Minibinder variants against an Azospirillum ATPase

The binder covered a mixed surface on an ATPase from Azospirillum: short helices and loops bearing both charged and hydrophobic side chains, next to a patch of beta strands. All structures and binding effects described here were computed rather than measured, and may be mistaken.

Target sequence: MGQKPQNSRSIIDNHLQPERRDRLIQEKEHDPYKSDLKAADPSVCSRCHAVYEDGRWHWGARPADATETVCQACQRIEERIPAGILTMSGAFVQAHRAEIMAQVRHQEKLETAEHPLNRIIDIHDTADGIDVTTTDLHLPRRIAEALDRHHQGEVTWKYAEGECFLRANWHAD

Starting minibinder, 81 residues: MSLKEQFEEILKKLLELAEKLPGKKQEIVRAYILNHVILKYGHPVRFKGDHGLDKFSDEEIREIIDFLKSVYDEVERLVNQ

Predicted complex (target, then binder):
Amino acid sequence: MGQKPQNSRSIIDNHLQPERRDRLIQEKEHDPYKSDLKAADPSVCSRCHAVYEDGRWHWGARPADATETVCQACQRIEERIPAGILTMSGAFVQAHRAEIMAQVRHQEKLETAEHPLNRIIDIHDTADGIDVTTTDLHLPRRIAEALDRHHQGEVTWKYAEGECFLRANWHAD
Amino acid sequence: MSLKEQFEEILKKLLELAEKLPGKKQEIVRAYILNHVILKYGHPVRFKGDHGLDKFSDEEIREIIDFLKSVYDEVERLVNQ
């Protein structure tokens, strides 16, 4: 908690300000939205057609007795409610937007194939680069690490349990 | 006005005000609201449709309305910086 200057922060500003964290992610970090939205087994999403059965979402044929629902990824997309964000900044990002976005979309495609509820919500151009919001806690870091392998920069990330929100950053000059 | 109508009014005003923020900040405001409600009450509200209010008591809905008013004030300060 600590003593902070009173006139520089609000609760929402704390969520909007970048923070840095140690190198390791905890295996038990949670998306509280998932715990409330446990689907009946089996279910099918009426929007994206992902199938929930045997405790998992997957792409596949609709089970005959599936309950129709709207999966949490589609709900987050329709309502624009992210679980994570990737902030990309620096001179390389500003100069190579098309190449970076191709990698972003490629990593989304790979991630969504294995985890149907892990998707991009929106992409925002900024003065310093590009921000990408996601439905999940994993895709922002996956994208950042893929970009860093192709052009080394600085990758950082933070998950604060009290915020239940993943922030990843990639800075590349 | 009913509690549902009061909720809908403050939510509409809040989301319209948040449209004046840069796009990522708009989405973070929604995430902040959703996470607060889930963590405190165990269930989400929805920003569209029937809003999910059937899962909350009248007193909980009043508390959520007050929370949304406080978020409105914070967003207003951010918009006016």

Each mutant was built on, and compared with, the best design up to that point, called the template.

It would seem that Glu74Asp left predicted affinity for the target where it was. In the binder's third helix, Glu74 had rested against target Ser10 and Ile12 and hydrogen-bonded to the backbone of Ile11. The shorter aspartate kept none of these contacts, suggesting that they contributed little. The template was unchanged.

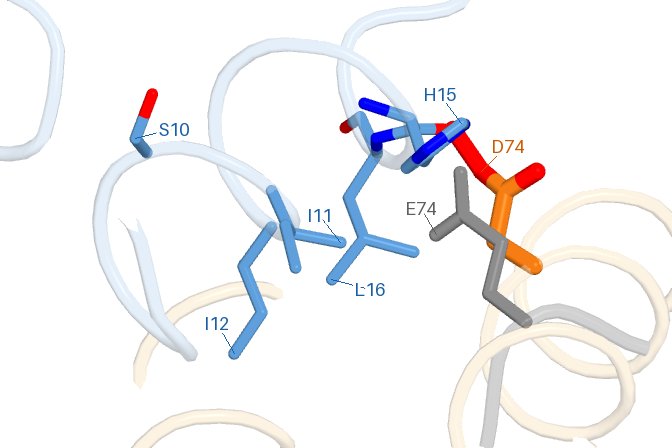
Glu74Asp near target Ser10, Ile11 and Ile12, with the old side chain gray, the new one orange and target residues blue. These views use one predicted model apiece and draw its polar contacts as dashes; the text goes by what most predictions agree on, which may be fewer bonds.

In silico, the Arg30Asp mutant's affinity declined relative to the template, and it was dropped. Arg30, in the binder's second helix, had lain against target Arg80 and Ile81 despite the like charge. Aspartate might have seemed a better partner for Arg80, yet the mutant could not be placed reliably. The long side chain's packing may have outweighed the repulsion.

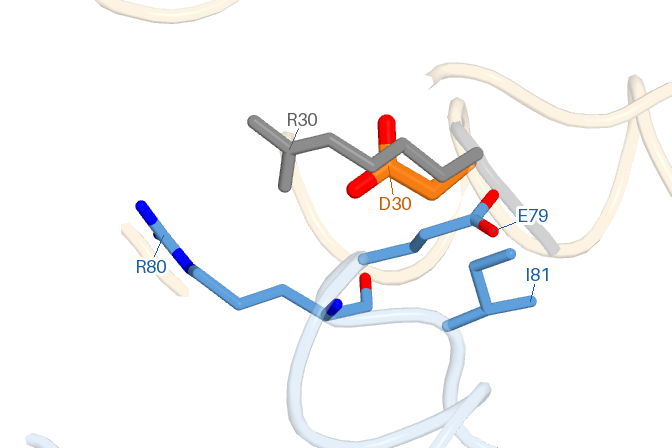
Arg30Asp laid onto the template's pose, with target Glu79, Arg80 and Ile81.

Computationally, the binder carrying Gly23Ser, Arg46Ile and Gln81Phe bound less favorably than the template and was set aside. Among these loop residues, Arg46 had hydrogen-bonded to target Gln75, while Gly23 had only grazed target Arg80 and His124, and Gln81 target Asp13. No dependable pose emerged, and the decline could not be assigned to one mutation.

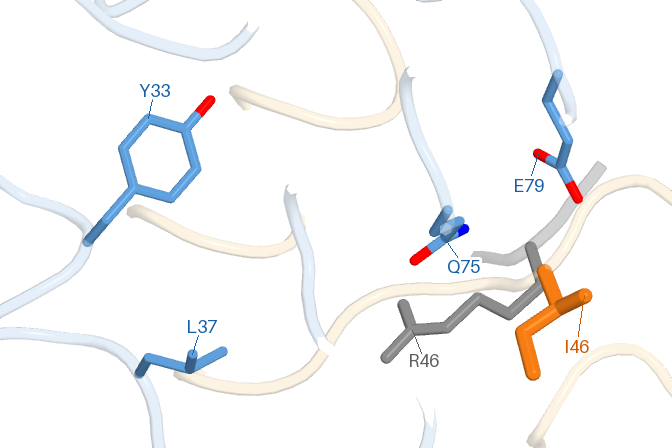
Arg46Ile with target Tyr33, Gln75 and Glu79.

Leu34Glu appeared to leave predicted affinity lower and was not kept. Leu34, on the binder's second helix, had nestled against target Tyr33 and Ile81. With glutamate the binding arrangement became uncertain, plausibly because a negative charge is costly to bury against such nonpolar side chains.

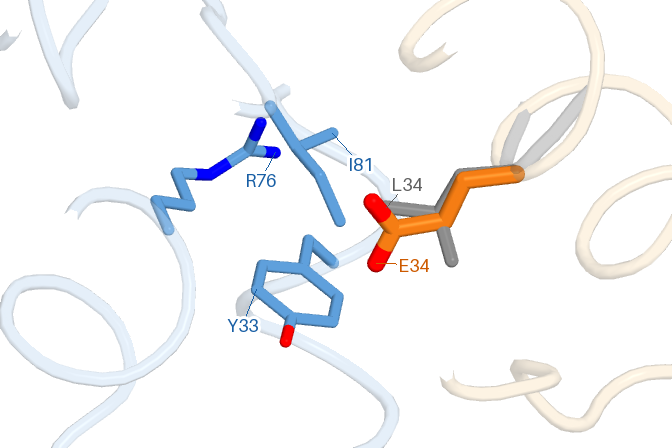
Leu34Glu superimposed on the template's pose, beside target Tyr33, Arg76 and Ile81.

The Glu27Arg mutant's computed affinity fell below the template's, so the glutamate stayed. From the second helix, it had formed a salt bridge with target Arg80, hydrogen-bonded to His124 and Thr133, and packed against Pro82. Arginine might have paired with nearby target Asp122, but gave no convincing pose. A carboxylate probably suited this hydrogen-bonding site better than a bulky cation.

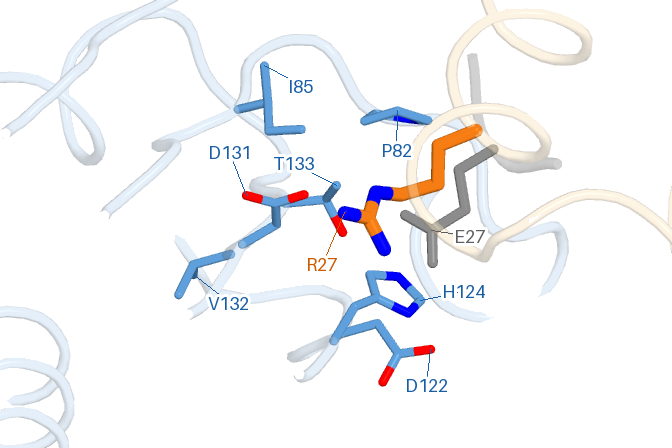
Glu27Arg laid onto the template's pose, among target Pro82, Asp122, His124 and Thr133.

As modelled, the binder carrying Arg30Glu bound unfavorably compared with the template and was discarded. Where arginine had packed against target Arg80 and Ile81, glutamate, like aspartate, left the pose unresolved. Extra length did not rescue an acid here, perhaps because target Glu79 also lay close.

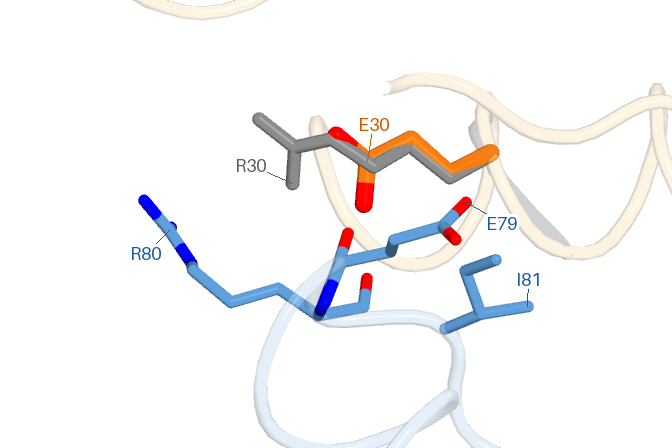
Arg30Glu superimposed on the template's pose, with target Glu79, Arg80 and Ile81.

It would seem that Leu78Tyr left modelled affinity about the same. This third-helix position exchanged packing against target Ile12 for packing against Leu16, apparently an even trade of hydrophobic contacts. The template kept leucine.

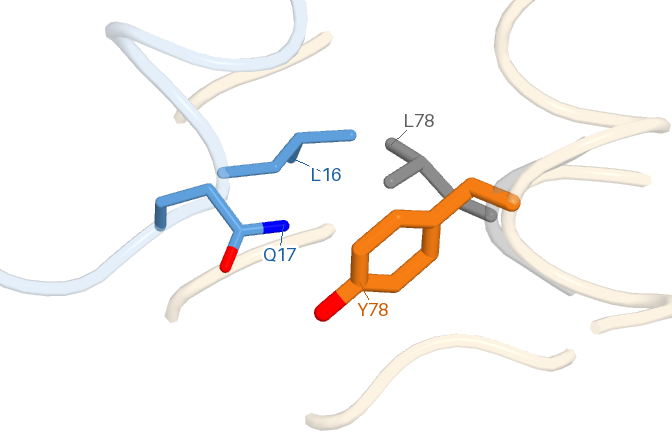
Leu78Tyr near target Leu16 and Gln17, with the template laid onto the mutant's pose.

In silico, the Lys24Ala mutant's affinity improved greatly over the template. In the loop before the binder's second helix, lysine had touched target Ile85 and formed a salt bridge with Asp131. Alanine instead sat against target His124 and Asp131, and its backbone hydrogen-bonded to Asp131. A small side chain probably let the loop settle closer to the strands. Elsewhere, binder Glu27 lost its salt bridge with target Arg80, while binder Arg46 gained one with target Glu79. This mutant became the template.

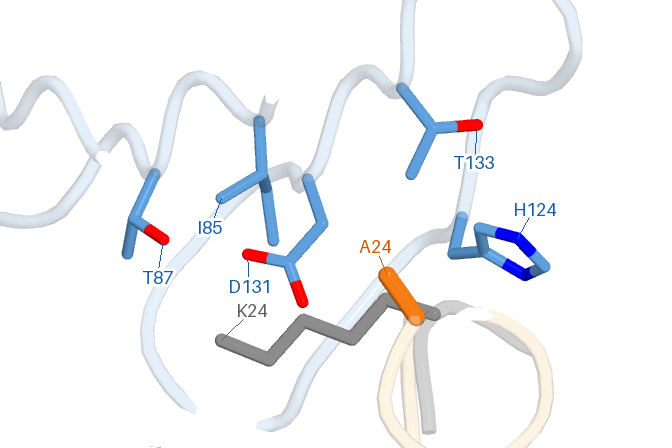
Lys24Ala with target Ile85, His124 and Asp131.

Computationally, the binder carrying Gln26Pro bound more favorably than the template and replaced it. Glutamine had hydrogen-bonded to target Arg80. Proline only brushed that arginine, which now formed a salt bridge with Glu19 in the binder's first helix. Proline may have made room for this pairing, or stiffened the start of the second helix, where it sat.

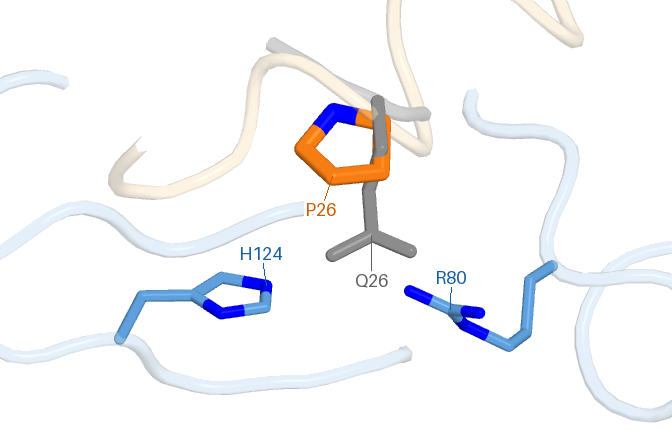
Gln26Pro with target Arg80 and His124.

Lys25Ile seemed to leave predicted affinity where it was and was not adopted. The lysine, early in the second helix, had leaned on target Leu16, whereas isoleucine found no lasting partner. That contact was apparently dispensable.

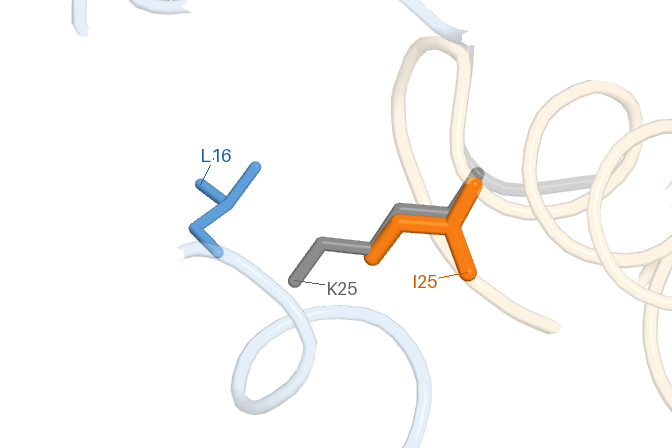
Lys25Ile with target Leu16.

With Asn35Gln, Gly42Asn and Glu74Ser together, computed affinity declined, and the template stood. Asn35, in the binder's second helix, had hydrogen-bonded to the backbone of target Glu163 and Cys164, but glutamine only skimmed Glu163. Binder loop position 42 lost a faint contact with target Asp36, and position 74 let go of target Ser10 and Ile12. Since Glu74Asp had been tolerated, the lost bonds at position 35 were a reasonable suspect, though no mutant isolated them.

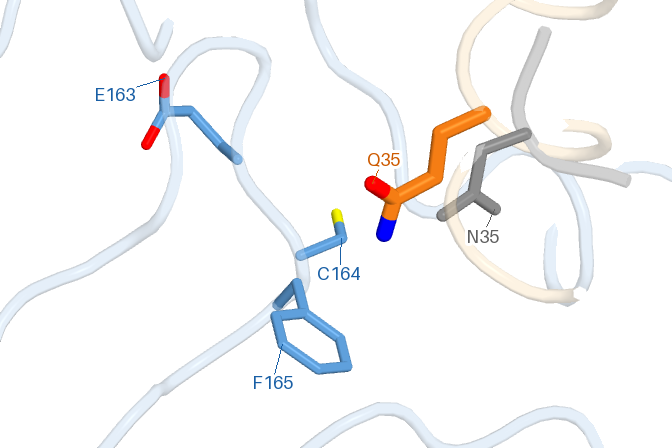
Asn35Gln with target Glu163, Cys164 and Phe165.

The binder carrying Lys25Gln, Leu39Gly and Lys48Thr was predicted to bind comparably to the template, which was retained. In the second helix, position 25 gave up target Leu16, and position 39 gave up target Gly162 and Cys164. Loop position 48 shifted a glancing contact from target Glu78 to Glu79. These contacts seemed expendable, although opposing effects could have cancelled.

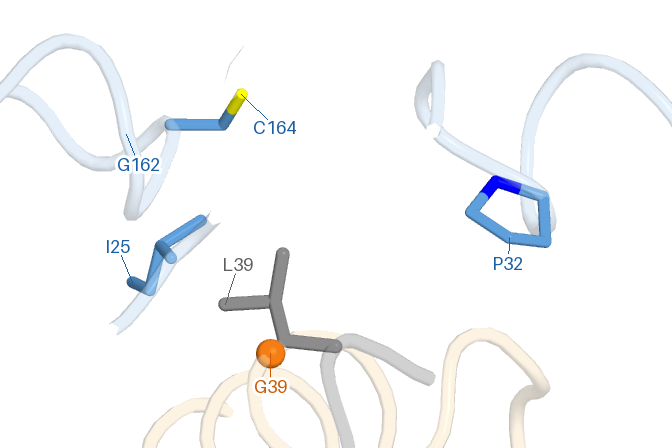
Leu39Gly with target Pro32, Gly162 and Cys164.

It would seem that Phe47Arg left predicted affinity far lower, and it was rejected. The binder's loop phenylalanine had packed against target Ile81 while its backbone hydrogen-bonded to Glu79. Arginine scarcely reached Glu79, and the whole binder shifted. New contacts formed elsewhere, but the salt bridge to target Arg80 and the backbone bonds to target His124 and Asp131 were lost. A hydrophobic residue here likely anchored the pose.

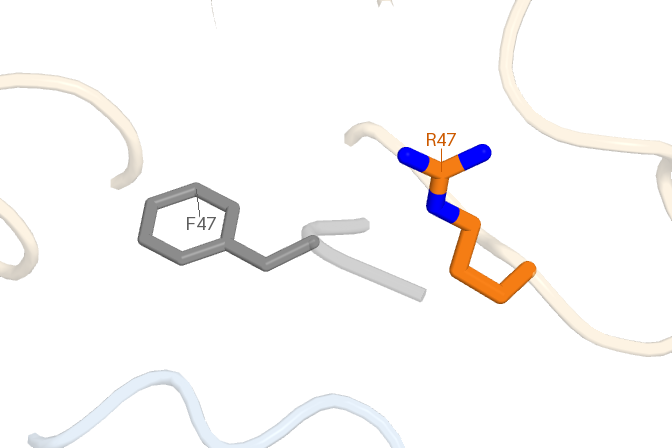
Phe47Arg, with the template laid onto the mutant's pose.

In silico, the Lys48Arg mutant's affinity was on par with the template. The loop lysine had hardly touched target Glu78, whereas arginine formed a salt bridge with it and lay against Glu79. Exposed ion pairs compete with water, which may explain the lack of benefit. Lysine stayed.

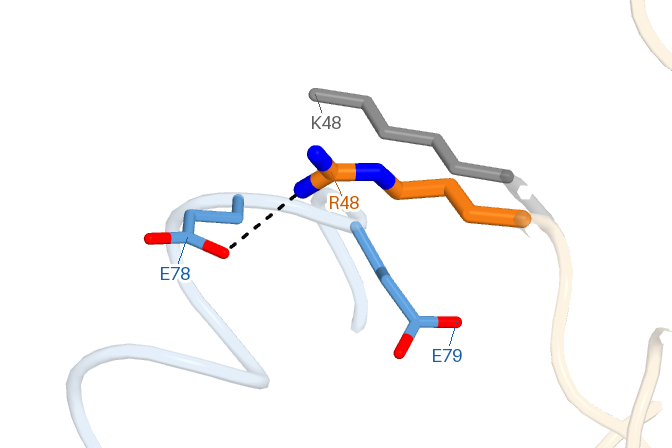
Lys48Arg with target Glu78 and Glu79.

Computationally, the binder carrying Tyr32Phe bound comparably to the template and was not taken forward. The second-helix tyrosine had contacted target Ile11, Ile12 and His15, while phenylalanine kept only Ile12. Neither the hydroxyl nor the wider contact appeared important.

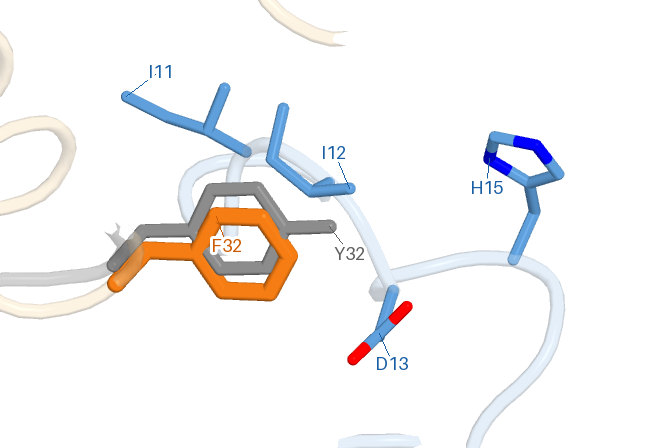
Tyr32Phe with target Ile11, Ile12 and His15.

Ala24Gly appeared to leave computed affinity unchanged, so alanine remained. Glycine lost the packing against target Asp131 but preserved the backbone hydrogen bond. This supported the idea that the binder's loop benefited from a close approach more than from alanine's methyl group.

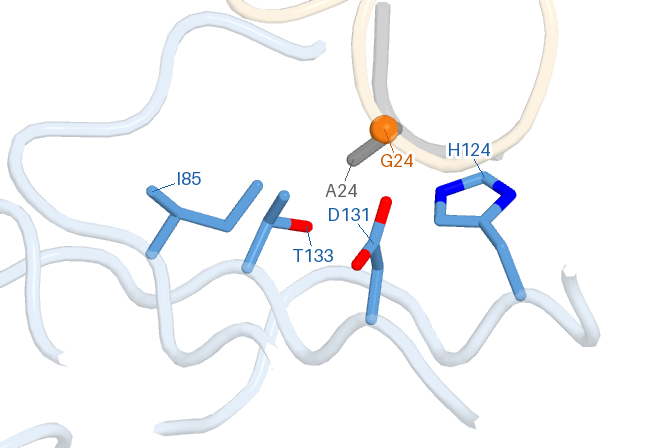
Ala24Gly with target Ile85, His124 and Asp131.

With Tyr32His, Leu34His and Phe47Leu together, modelled affinity improved over the template, and all three were kept. Binder His32 made no stable contact where tyrosine had met target Ile11, Ile12 and His15. Binder His34 left target Tyr33 but stayed against Ile81. Binder Leu47 preserved both the packing against target Ile81 and the backbone bond to Glu79, and binder Arg46 gained packing against that glutamate. The contacts did not readily explain the gain, and no single mutation could be credited.

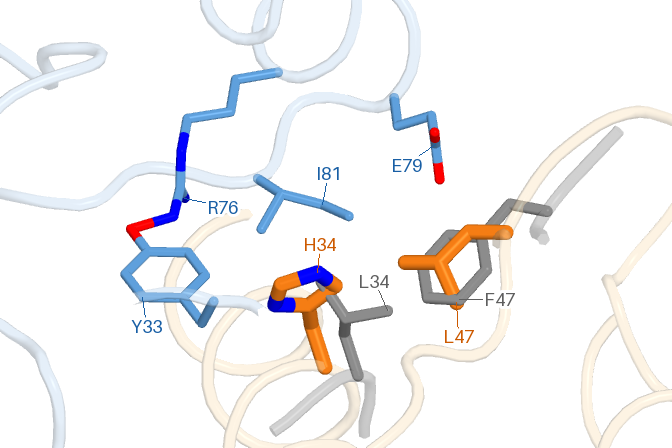
Leu34His and Phe47Leu with target Tyr33, Glu79 and Ile81.

That mutant was the best overall. It carried Lys24Ala, Gln26Pro, Tyr32His, Leu34His and Phe47Leu, had a confidently modelled interface, and was predicted to bind far better than the starting design.

Final sequence: MSLKEQFEEILKKLLELAEKLPGAKPEIVRAHIHNHVILKYGHPVRLKGDHGLDKFSDEEIREIIDFLKSVYDEVERLVNQ

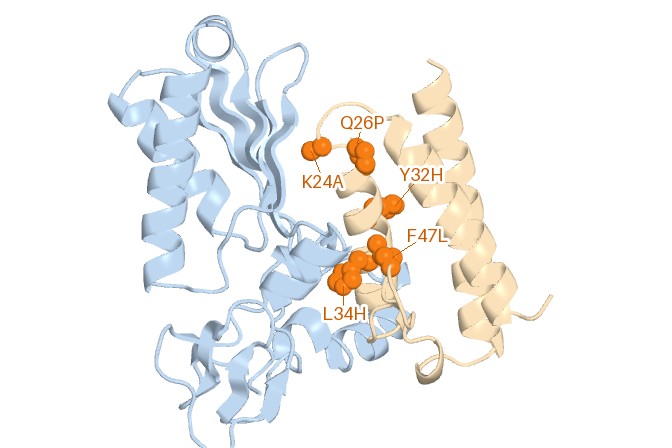
The final complex, with the target pale blue, the binder pale orange and side chains that differ from the start as orange spheres.

The predictions favored a binder holding the target's strands on one side and its Glu79 to Pro82 stretch on the other. At the strands, this meant alanine or glycine at binder position 24, with its backbone bonded to target Asp131, and glutamate at 27 to meet target His124 and Thr133. Proline was preferred at 26, with binder Glu19 paired to target Arg80. Around target Ile81, the models favored a hydrophobic residue at binder position 47, leucine or histidine at 34, and arginine at 30. Binder Ala31 and Ile38 supplied nonpolar packing but were never varied, while Gly23, Asn35 and Arg46 looked worth keeping on the weaker evidence of combined mutations.

Predicted binding suffered with acids at binder positions 30 or 34, arginine at 27 or 47, and lysine at 24. It changed little with the single mutations tried at 25, 32, 48, 74 and 78. Overall, the predictions rewarded close backbone contact and nonpolar packing more consistently than matching a charge to its nearest neighbor on the target.